# A nanobody against a GmrSD C-terminal domain protein

The starting design is a nanobody that sits against a helix and neighbouring loops of its target, a GmrSD restriction endonuclease C-terminal domain-containing protein from Alphaproteobacteria. All structures and binding changes here are computed, not measured.

Target: MTVRLIILLSIVCSGPAGAHGGGLNSDGCHNELKKGNYHCHRNSDTPDTESRDKPLRHTPYWRDLYSYRSYPTNISTGFYTDMKCPTNIDHVVSLKDAHESGGFNWSSSKRTRFANDKSNHVPSCRVINSSKGSSTPKDFFRKSSDGRGMDYEIKDRCAYVEIYFKVKKKYNLSFTNNAPEVFAQCGIALK

Starting binder: QVQLVESGGGLVQAGGSLRLSCAASGSISGIDMMGWYRQAPGKQRELVATIDRDGDRYYADSVKGRFTISRDNAKNTVYLQMNSLKPEDTAVYYCRHFLSSKEGLGPYWGQGTQVTVSS

In silico complex, binder last:
Amino acid sequence: MTVRLIILLSIVCSGPAGAHGGGLNSDGCHNELKKGNYHCHRNSDTPDTESRDKPLRHTPYWRDLYSYRSYPTNISTGFYTDMKCPTNIDHVVSLKDAHESGGFNWSSSKRTRFANDKSNHVPSCRVINSSKGSSTPKDFFRKSSDGRGMDYEIKDRCAYVEIYFKVKKKYNLSFTNNAPEVFAQCGIALK
Amino acid sequence: QVQLVESGGGLVQAGGSLRLSCAASGSISGIDMMGWYRQAPGKQRELVATIDRDGDRYYADSVKGRFTISRDNAKNTVYLQMNSLKPEDTAVYYCRHFLSSKEGLGPYWGQGTQVTVSS
Repeated sequence: MTVRLIILLSIVCSGPAGAHGGGLNSDGCHNELKKGNYHCHRNSDTPDTESRDKPLRHTPYWRDLYSYRSYPTNISTGFYTDMKCPTNIDHVVSLKDAHESGGFNWSSSKRTRFANDKSNHVPSCRVINSSKGSSTPKDFFRKSSDGRGMDYEIKDRCAYVEIYFKVKKKYNLSFTNNAPEVFAQCGIALK
Repeated sequence: QVQLVESGGGLVQAGGSLRLSCAASGSISGIDMMGWYRQAPGKQRELVATIDRDGDRYYADSVKGRFTISRDNAKNTVYLQMNSLKPEDTAVYYCRHFLSSKEGLGPYWGQGTQVTVSS
């Protein structure tokens, strides 16, 4: 099996409220000292003064909102492939996917329960987990054509899809970003 | 290695009941999600019900209110109680077990058990 591994650093993009510590030099805000105005212009897609009033579904995802407690997998082969590899825990429904699918409305305790729910955990090769990121099933199955993904043969696509579906139903999460045909191949009708 | 053995199928009249069992042997840990699929002749296999390690259940709309999935962790067994059976429920029923452990990175399928509902 030819594996083209494009491993990018797993730097978590943090976009939450900590931005105010940068009142001296925020990337999202400009001081117009000439006019005495404090005005936030679109520095990024999210952190400006107006964005504080936006609906929760526009709030950027931040991994630490979910308080995940990692643990050793004690296995050298992941769920997705037959590769022997260093493994860690993959969230089958990623924390970001869950957040954008409805988790933005959750209490901190429910976010913590989601992140630590072993019904959503599989051991994964670390490189595959990093490549999967927050992909939905359709995007996770796509072969990379832009050099950003990994071209792996997923051993049992329907096993993954079945867990993904069950977890989303358990937490009443949206399937808006999902392709129904991917689930239909596995005997699952999305509504 | 995990092995799954289904039982409890058979012939029943419409309106009747059956209870399917799926016993798992071997070492079970990790995800420990169990479920039932069915496949009628000439049709695609479809998800019927699942239950996770916390006891959270899912049912397909076609069986909701009539079927109940349950588990006995001491026996490593999942059950499907099927009430108010209809001819449309006629199918081979397959047990499916998802687990994440050193011994088995599921999923596993049972061999299937026939359920036939006569009108």

Numbering is sequential along each chain, without an antibody scheme. The binder's CDR2 faces target K166 and K170, its CDR1 touches I163, and its CDR3 stretches from E162 to the loop around G78. Framework residues Y37, Q44 and L47 also meet the target. Each candidate is made from, and compared with, the best design so far.

## The helix face and its flanking loops

Would you expect D56Y, R96I, F98W and S100W to help this binder engage the target? No, they should hinder it greatly, and no reliable pose emerges. Binder D56 loses the charge that pairs with target K166, and R96 the charge that pairs with D156 and E162. The tryptophans may also crowd the interface.

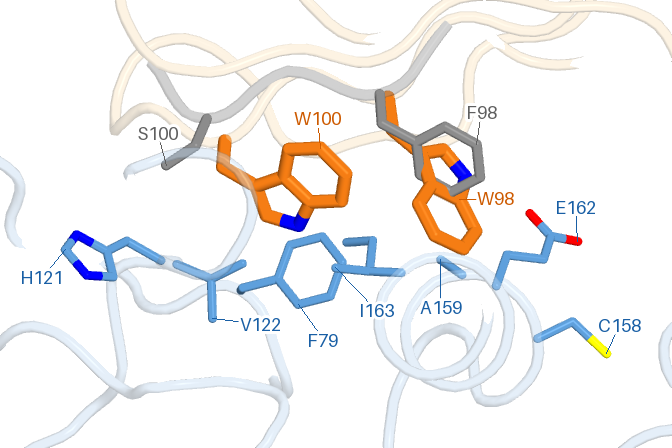
F98W and S100W, overlaid on the earlier pose near target F79 and E162, with old side chains gray, new ones orange and target residues blue. Only one of the repeated predictions is pictured each time, with dashes for its possible hydrogen bonds; the discussion ignores those that don't recur across predictions.

Are I31Y, D52R, D54N and S101Y likely to strengthen binding? No, they probably weaken it sharply, leaving the placement uncertain. Binder D52 originally pairs with target K166 and K170, and D54 with K170. Removing both acids and pointing an arginine at those lysines plausibly replaces attraction with repulsion.

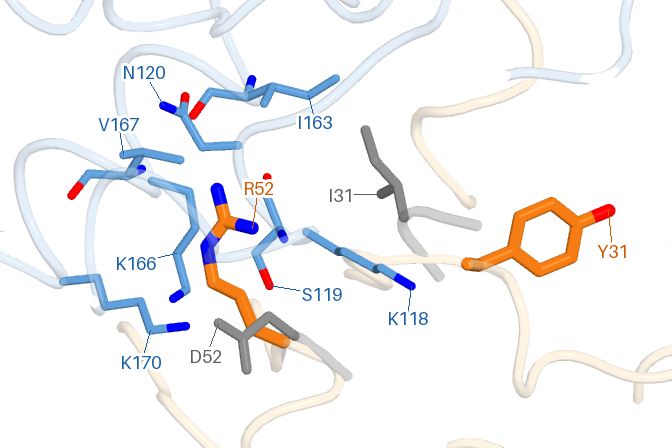
D52R and I31Y, overlaid near target I163, K166 and K170.

For the I31T, D52N and P107A variant, which way does binding move? Steeply downward in the prediction, with no dependable docking. Asparagine keeps the shape of binder D52 but cannot form its salt bridges. The other edits trim side chains that rest against target I163 and A159, so the cause may be shared.

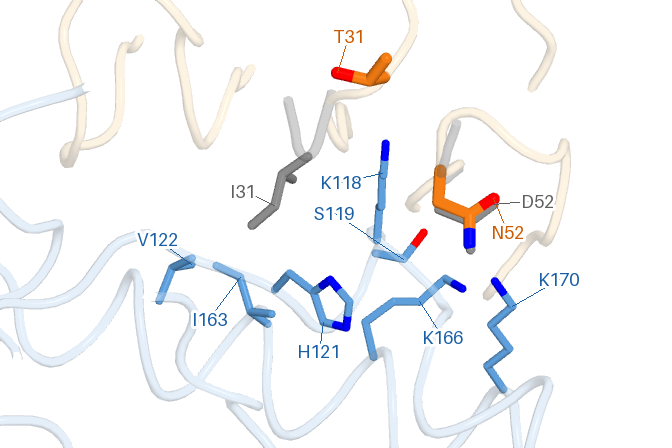
I31T and D52N, overlaid near target H121, I163 and K166.

Should D52Y, R53S and F98Q help engagement? No, they should hurt it badly, and the complex cannot be modelled with confidence. Binder position 52 again loses its charge, while polar glutamine may be a poor substitute for F98 against target A159 and I163.

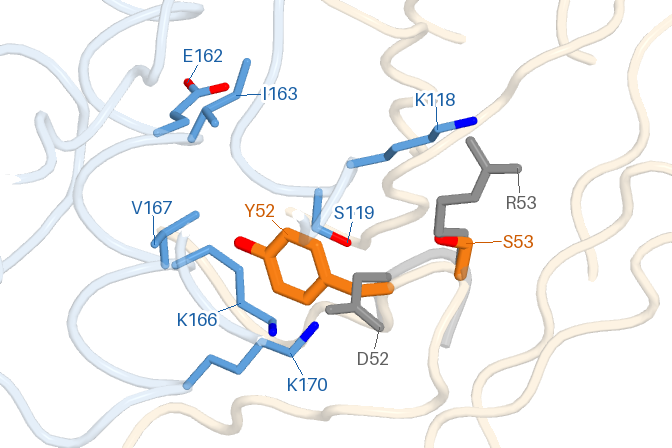
D52Y and R53S, overlaid near target S119, K166 and K170.

Is stronger binding likely with R57Y, Y58R, S101R and L105I? No, much weaker binding is predicted, without a settled pose. Binder Y58 lies against target F165, K166 and K169, where arginine would trade a ring for a potentially repelled charge. Isoleucine also reshapes the binder's contact with the target's G78 loop.

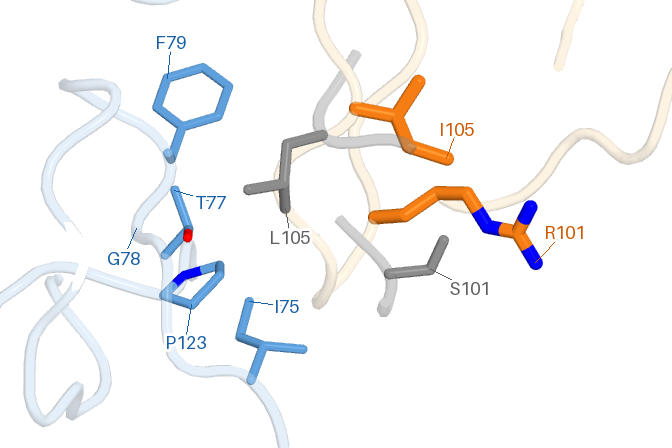
L105I and S101R near target I75, T77 and G78.

In which direction do M33D and R53I shift binding? Far downward, as modelled, and the binder's position becomes unclear. Binder M33 gives up its packing against target I163 and K166, while R53 only grazes K118 and S119 to begin with. These contacts do not settle why the drop is so large.

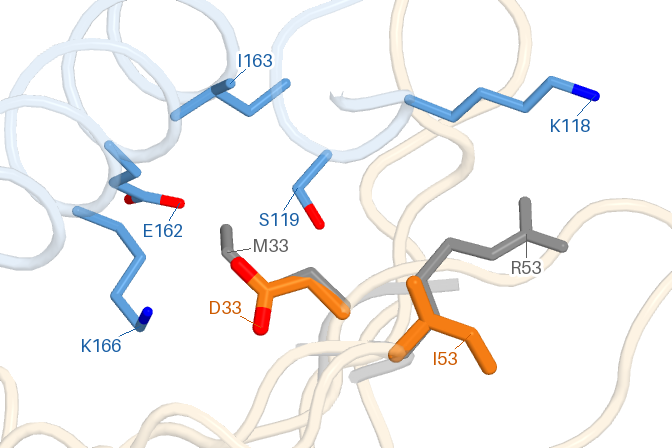
M33D and R53I, overlaid near target K118, I163 and K166.

Would you expect D56G and S100V to help? No, they should hinder engagement considerably. Binder G56 keeps the backbone hydrogen bond to target K166 but loses the salt bridge and the packing against K170, suggesting that the side chain matters. V100 only brushes target I75. Elsewhere, binder Q44 loses its hydrogen bond to A184, and L105 its packing against I75.

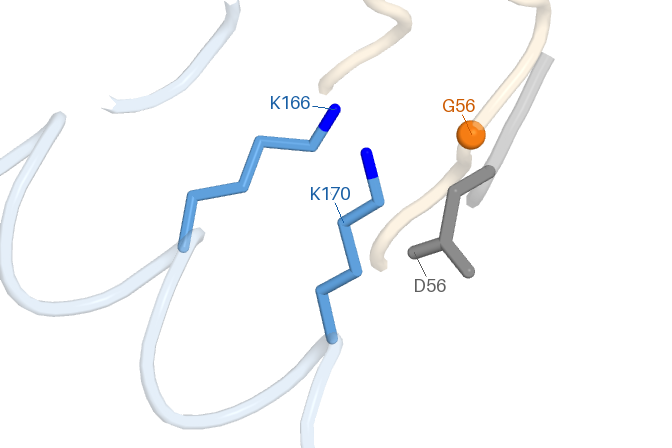
D56G beside target K166 and K170.

Are M33D, F98I and E103G likely to strengthen binding? Yes, likely, and this candidate becomes the best design so far. Binder D33 takes over a salt bridge to target K166 from D52, while D56 gains one to K170. I98 keeps contact with target A159 and E162 and trades I163 for F79.

Binder G103 now skims the target's G78 loop, which E103 did not steadily touch, and G104 forms a backbone hydrogen bond with G78. Glycine may let CDR3 settle closer. Since M33D also appears in a much poorer candidate, its effect may depend on the accompanying edits.

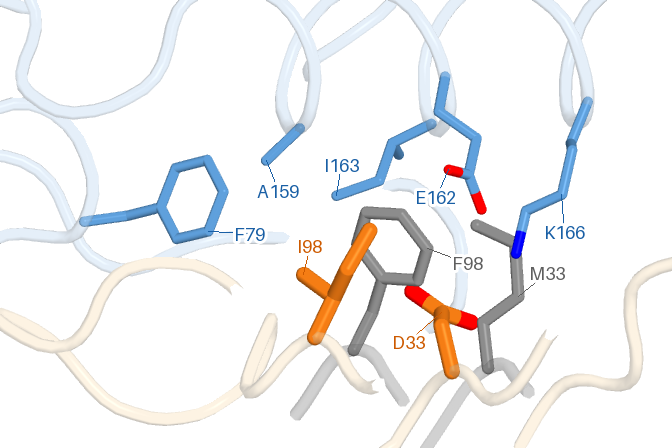
F98I and M33D near target F79, E162 and K166.

## The lysine patch and the CDR3 contact surface

For the D52I and D54K variant, which way does binding move? Sharply downward in the model, with no trustworthy pose. Binder D52 now only lightly touches target K166 and K170, and D54 sits near the like-charged D117. Those contacts explain little, though removing two acids and adding a lysine may spoil the broader attraction to this positive patch.

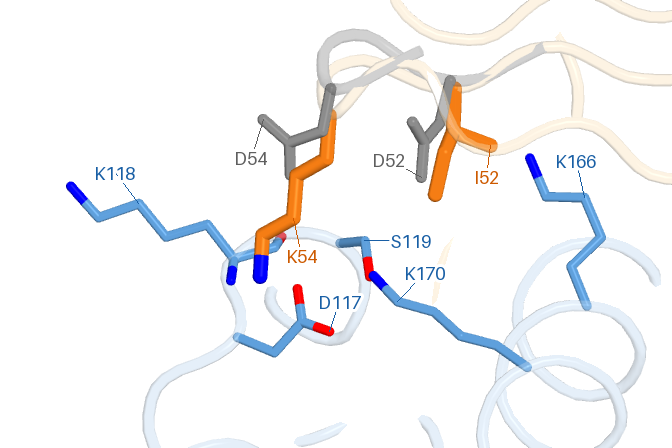
D52I and D54K, overlaid near target D117, K166 and K170.

Should R53P, K102R, G103E and P107K improve engagement? No, they should impair it severely, and the docking is unresolved. Restoring glutamate at binder position 103 may block the close approach to the target's G78 loop. Proline could also distort CDR2, and P107K replaces a ring resting on target D156 and A159.

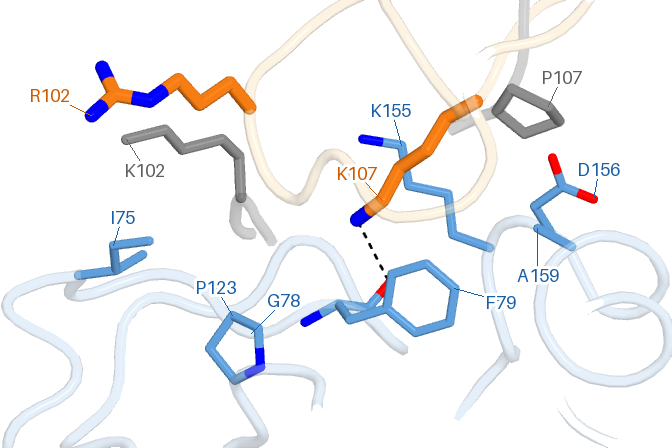
P107K and K102R near target F79, D156 and A159.

Are K102L and G104H likely to tighten binding? No, they probably loosen it greatly. Binder L102 makes no lasting contact, whereas K102 brushed target I75, F79 and P123. H104 merely grazes target K155, losing glycine's backbone hydrogen bonds to G78 and K155, perhaps for lack of room. Binder D33 also ends up near the like-charged target E162.

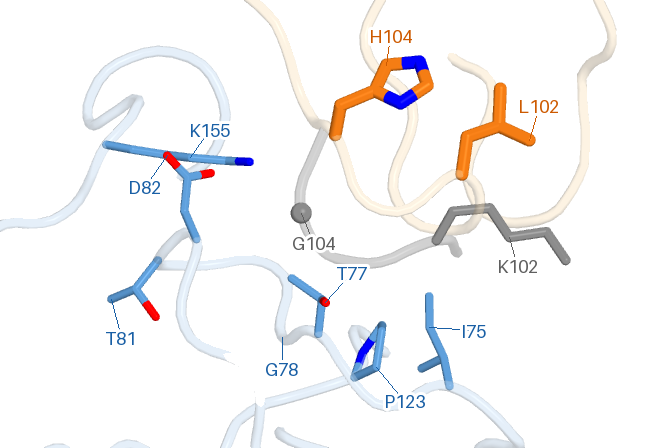
G104H and K102L near target G78, P123 and K155.

What direction does binding take with G103H, G104W and P107Q? A large downward one is predicted, with no clear placement. Both binder glycines lie close to the target's G78 loop, and bulky rings plausibly prevent that fit, although P107Q may contribute.

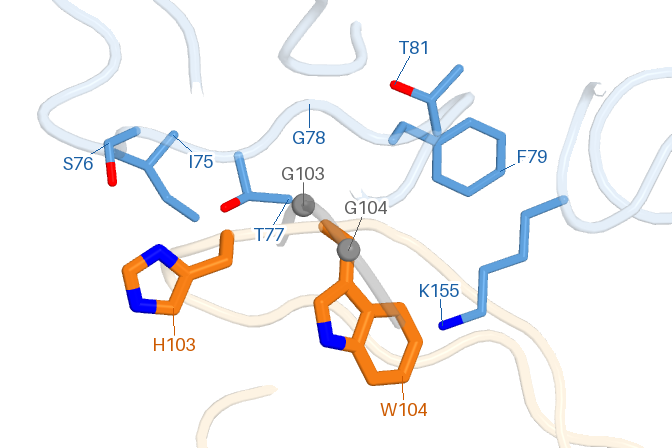
G103H and G104W, overlaid near target G78, F79 and K155.

Would you expect D33P and I98V to help? No, they should be a major hindrance, leaving the pose in doubt. Proline removes the binder's salt bridge from position 33 to target K166. Valine shortens the side chain that reaches target F79, A159 and E162, possibly leaving a gap.

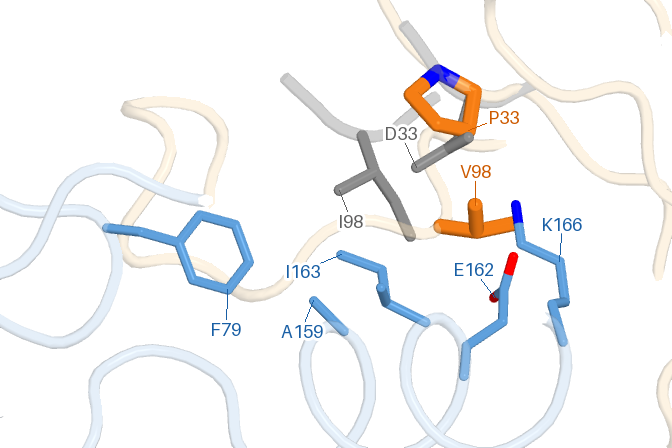
I98V and D33P, overlaid near target F79, E162 and K166.

Are S100I and P107R likely to strengthen binding? Yes, likely, and both are carried forward. Binder I100 packs against target F79 and P123, which serine only skimmed. R107 keeps proline's contacts with target D156 and A159, adds packing and a hydrogen bond with F79, and forms a salt bridge with D82.

Binder L105 also gains packing against T77 and F79, although G104 loses its hydrogen bond to G78. Fuller coverage of target F79 may outweigh that loss, but neither edit can be credited alone.

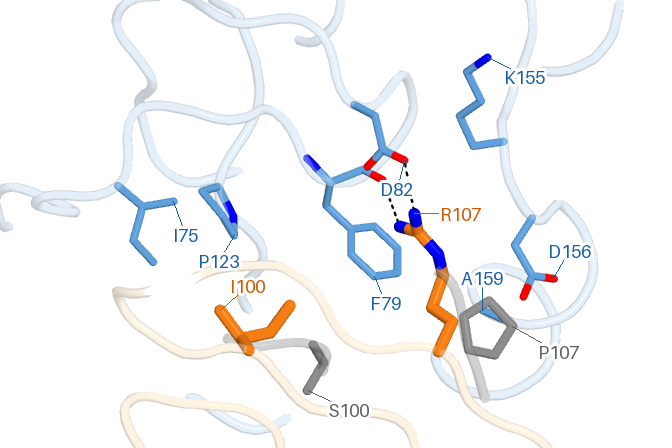
P107R and S100I near target F79, D82 and P123.

## The loop around target S119

For the D32L, R53I, D54N and S101G variant, which way does binding move? Upward: predicted binding improves, and the edits are kept. Binder positions 32, 53 and 54 previously lack steady contacts. Now L32 packs against target S119 and I163, I53 lies against K118 and S119, and N54 hydrogen bonds to D117, which a neutral amide can approach without repulsion. G101, like serine, just brushes target I75.

Binder Y37 and T50 gain hydrogen bonds, while R96 loses its salt bridge to target D156 and R107 its bonds to F79 and D82. R53I and D54N each appear in earlier, poorer candidates, so context seems to matter.

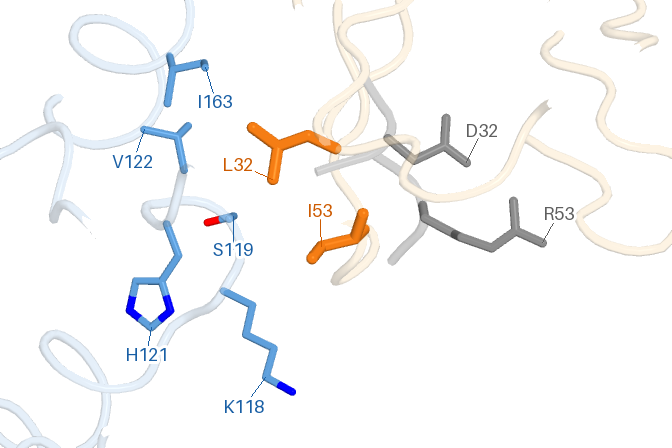
D32L and R53I near target K118, S119 and I163.

## What this target wants

That last candidate is the best overall, with a confidently modelled interface and far better predicted binding than the start. It carries D32L, M33D, R53I, D54N, F98I, S100I, S101G, E103G and P107R.

Final binder: QVQLVESGGGLVQAGGSLRLSCAASGSISGILDMGWYRQAPGKQRELVATIDINGDRYYADSVKGRFTISRDNAKNTVYLQMNSLKPEDTAVYYCRHILIGKGGLGRYWGQGTQVTVSS

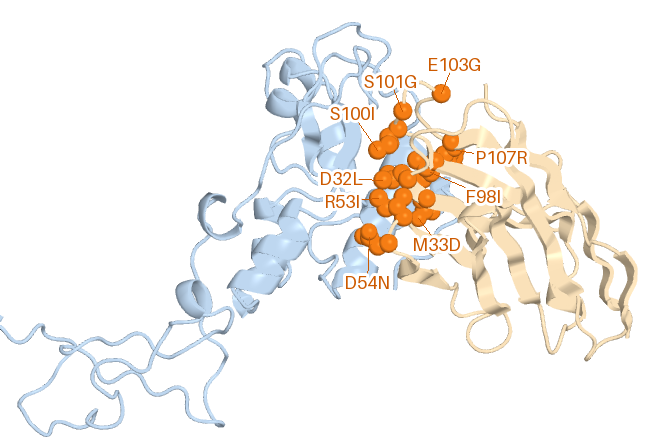
The final complex, with the target pale blue, the binder pale orange and side chains that differ from the start as orange spheres.

The predictions favor acids at binder positions 33, 52 and 56, facing target K166 and K170, and arginines at 96 and 107, facing E162 and D156. They favor aliphatic side chains at binder positions 98, 100 and 105 around target F79, and at 32 and 53 around S119, with neutral N54 beside D117. Binder Y58 and framework Y37, Q44 and L47 complete the interface.

The predictions argue against replacing binder D52, adding positive charge opposite the target's lysines, or putting bulk in place of binder G103 and G104. Because every candidate combines edits, these preferences remain inferences.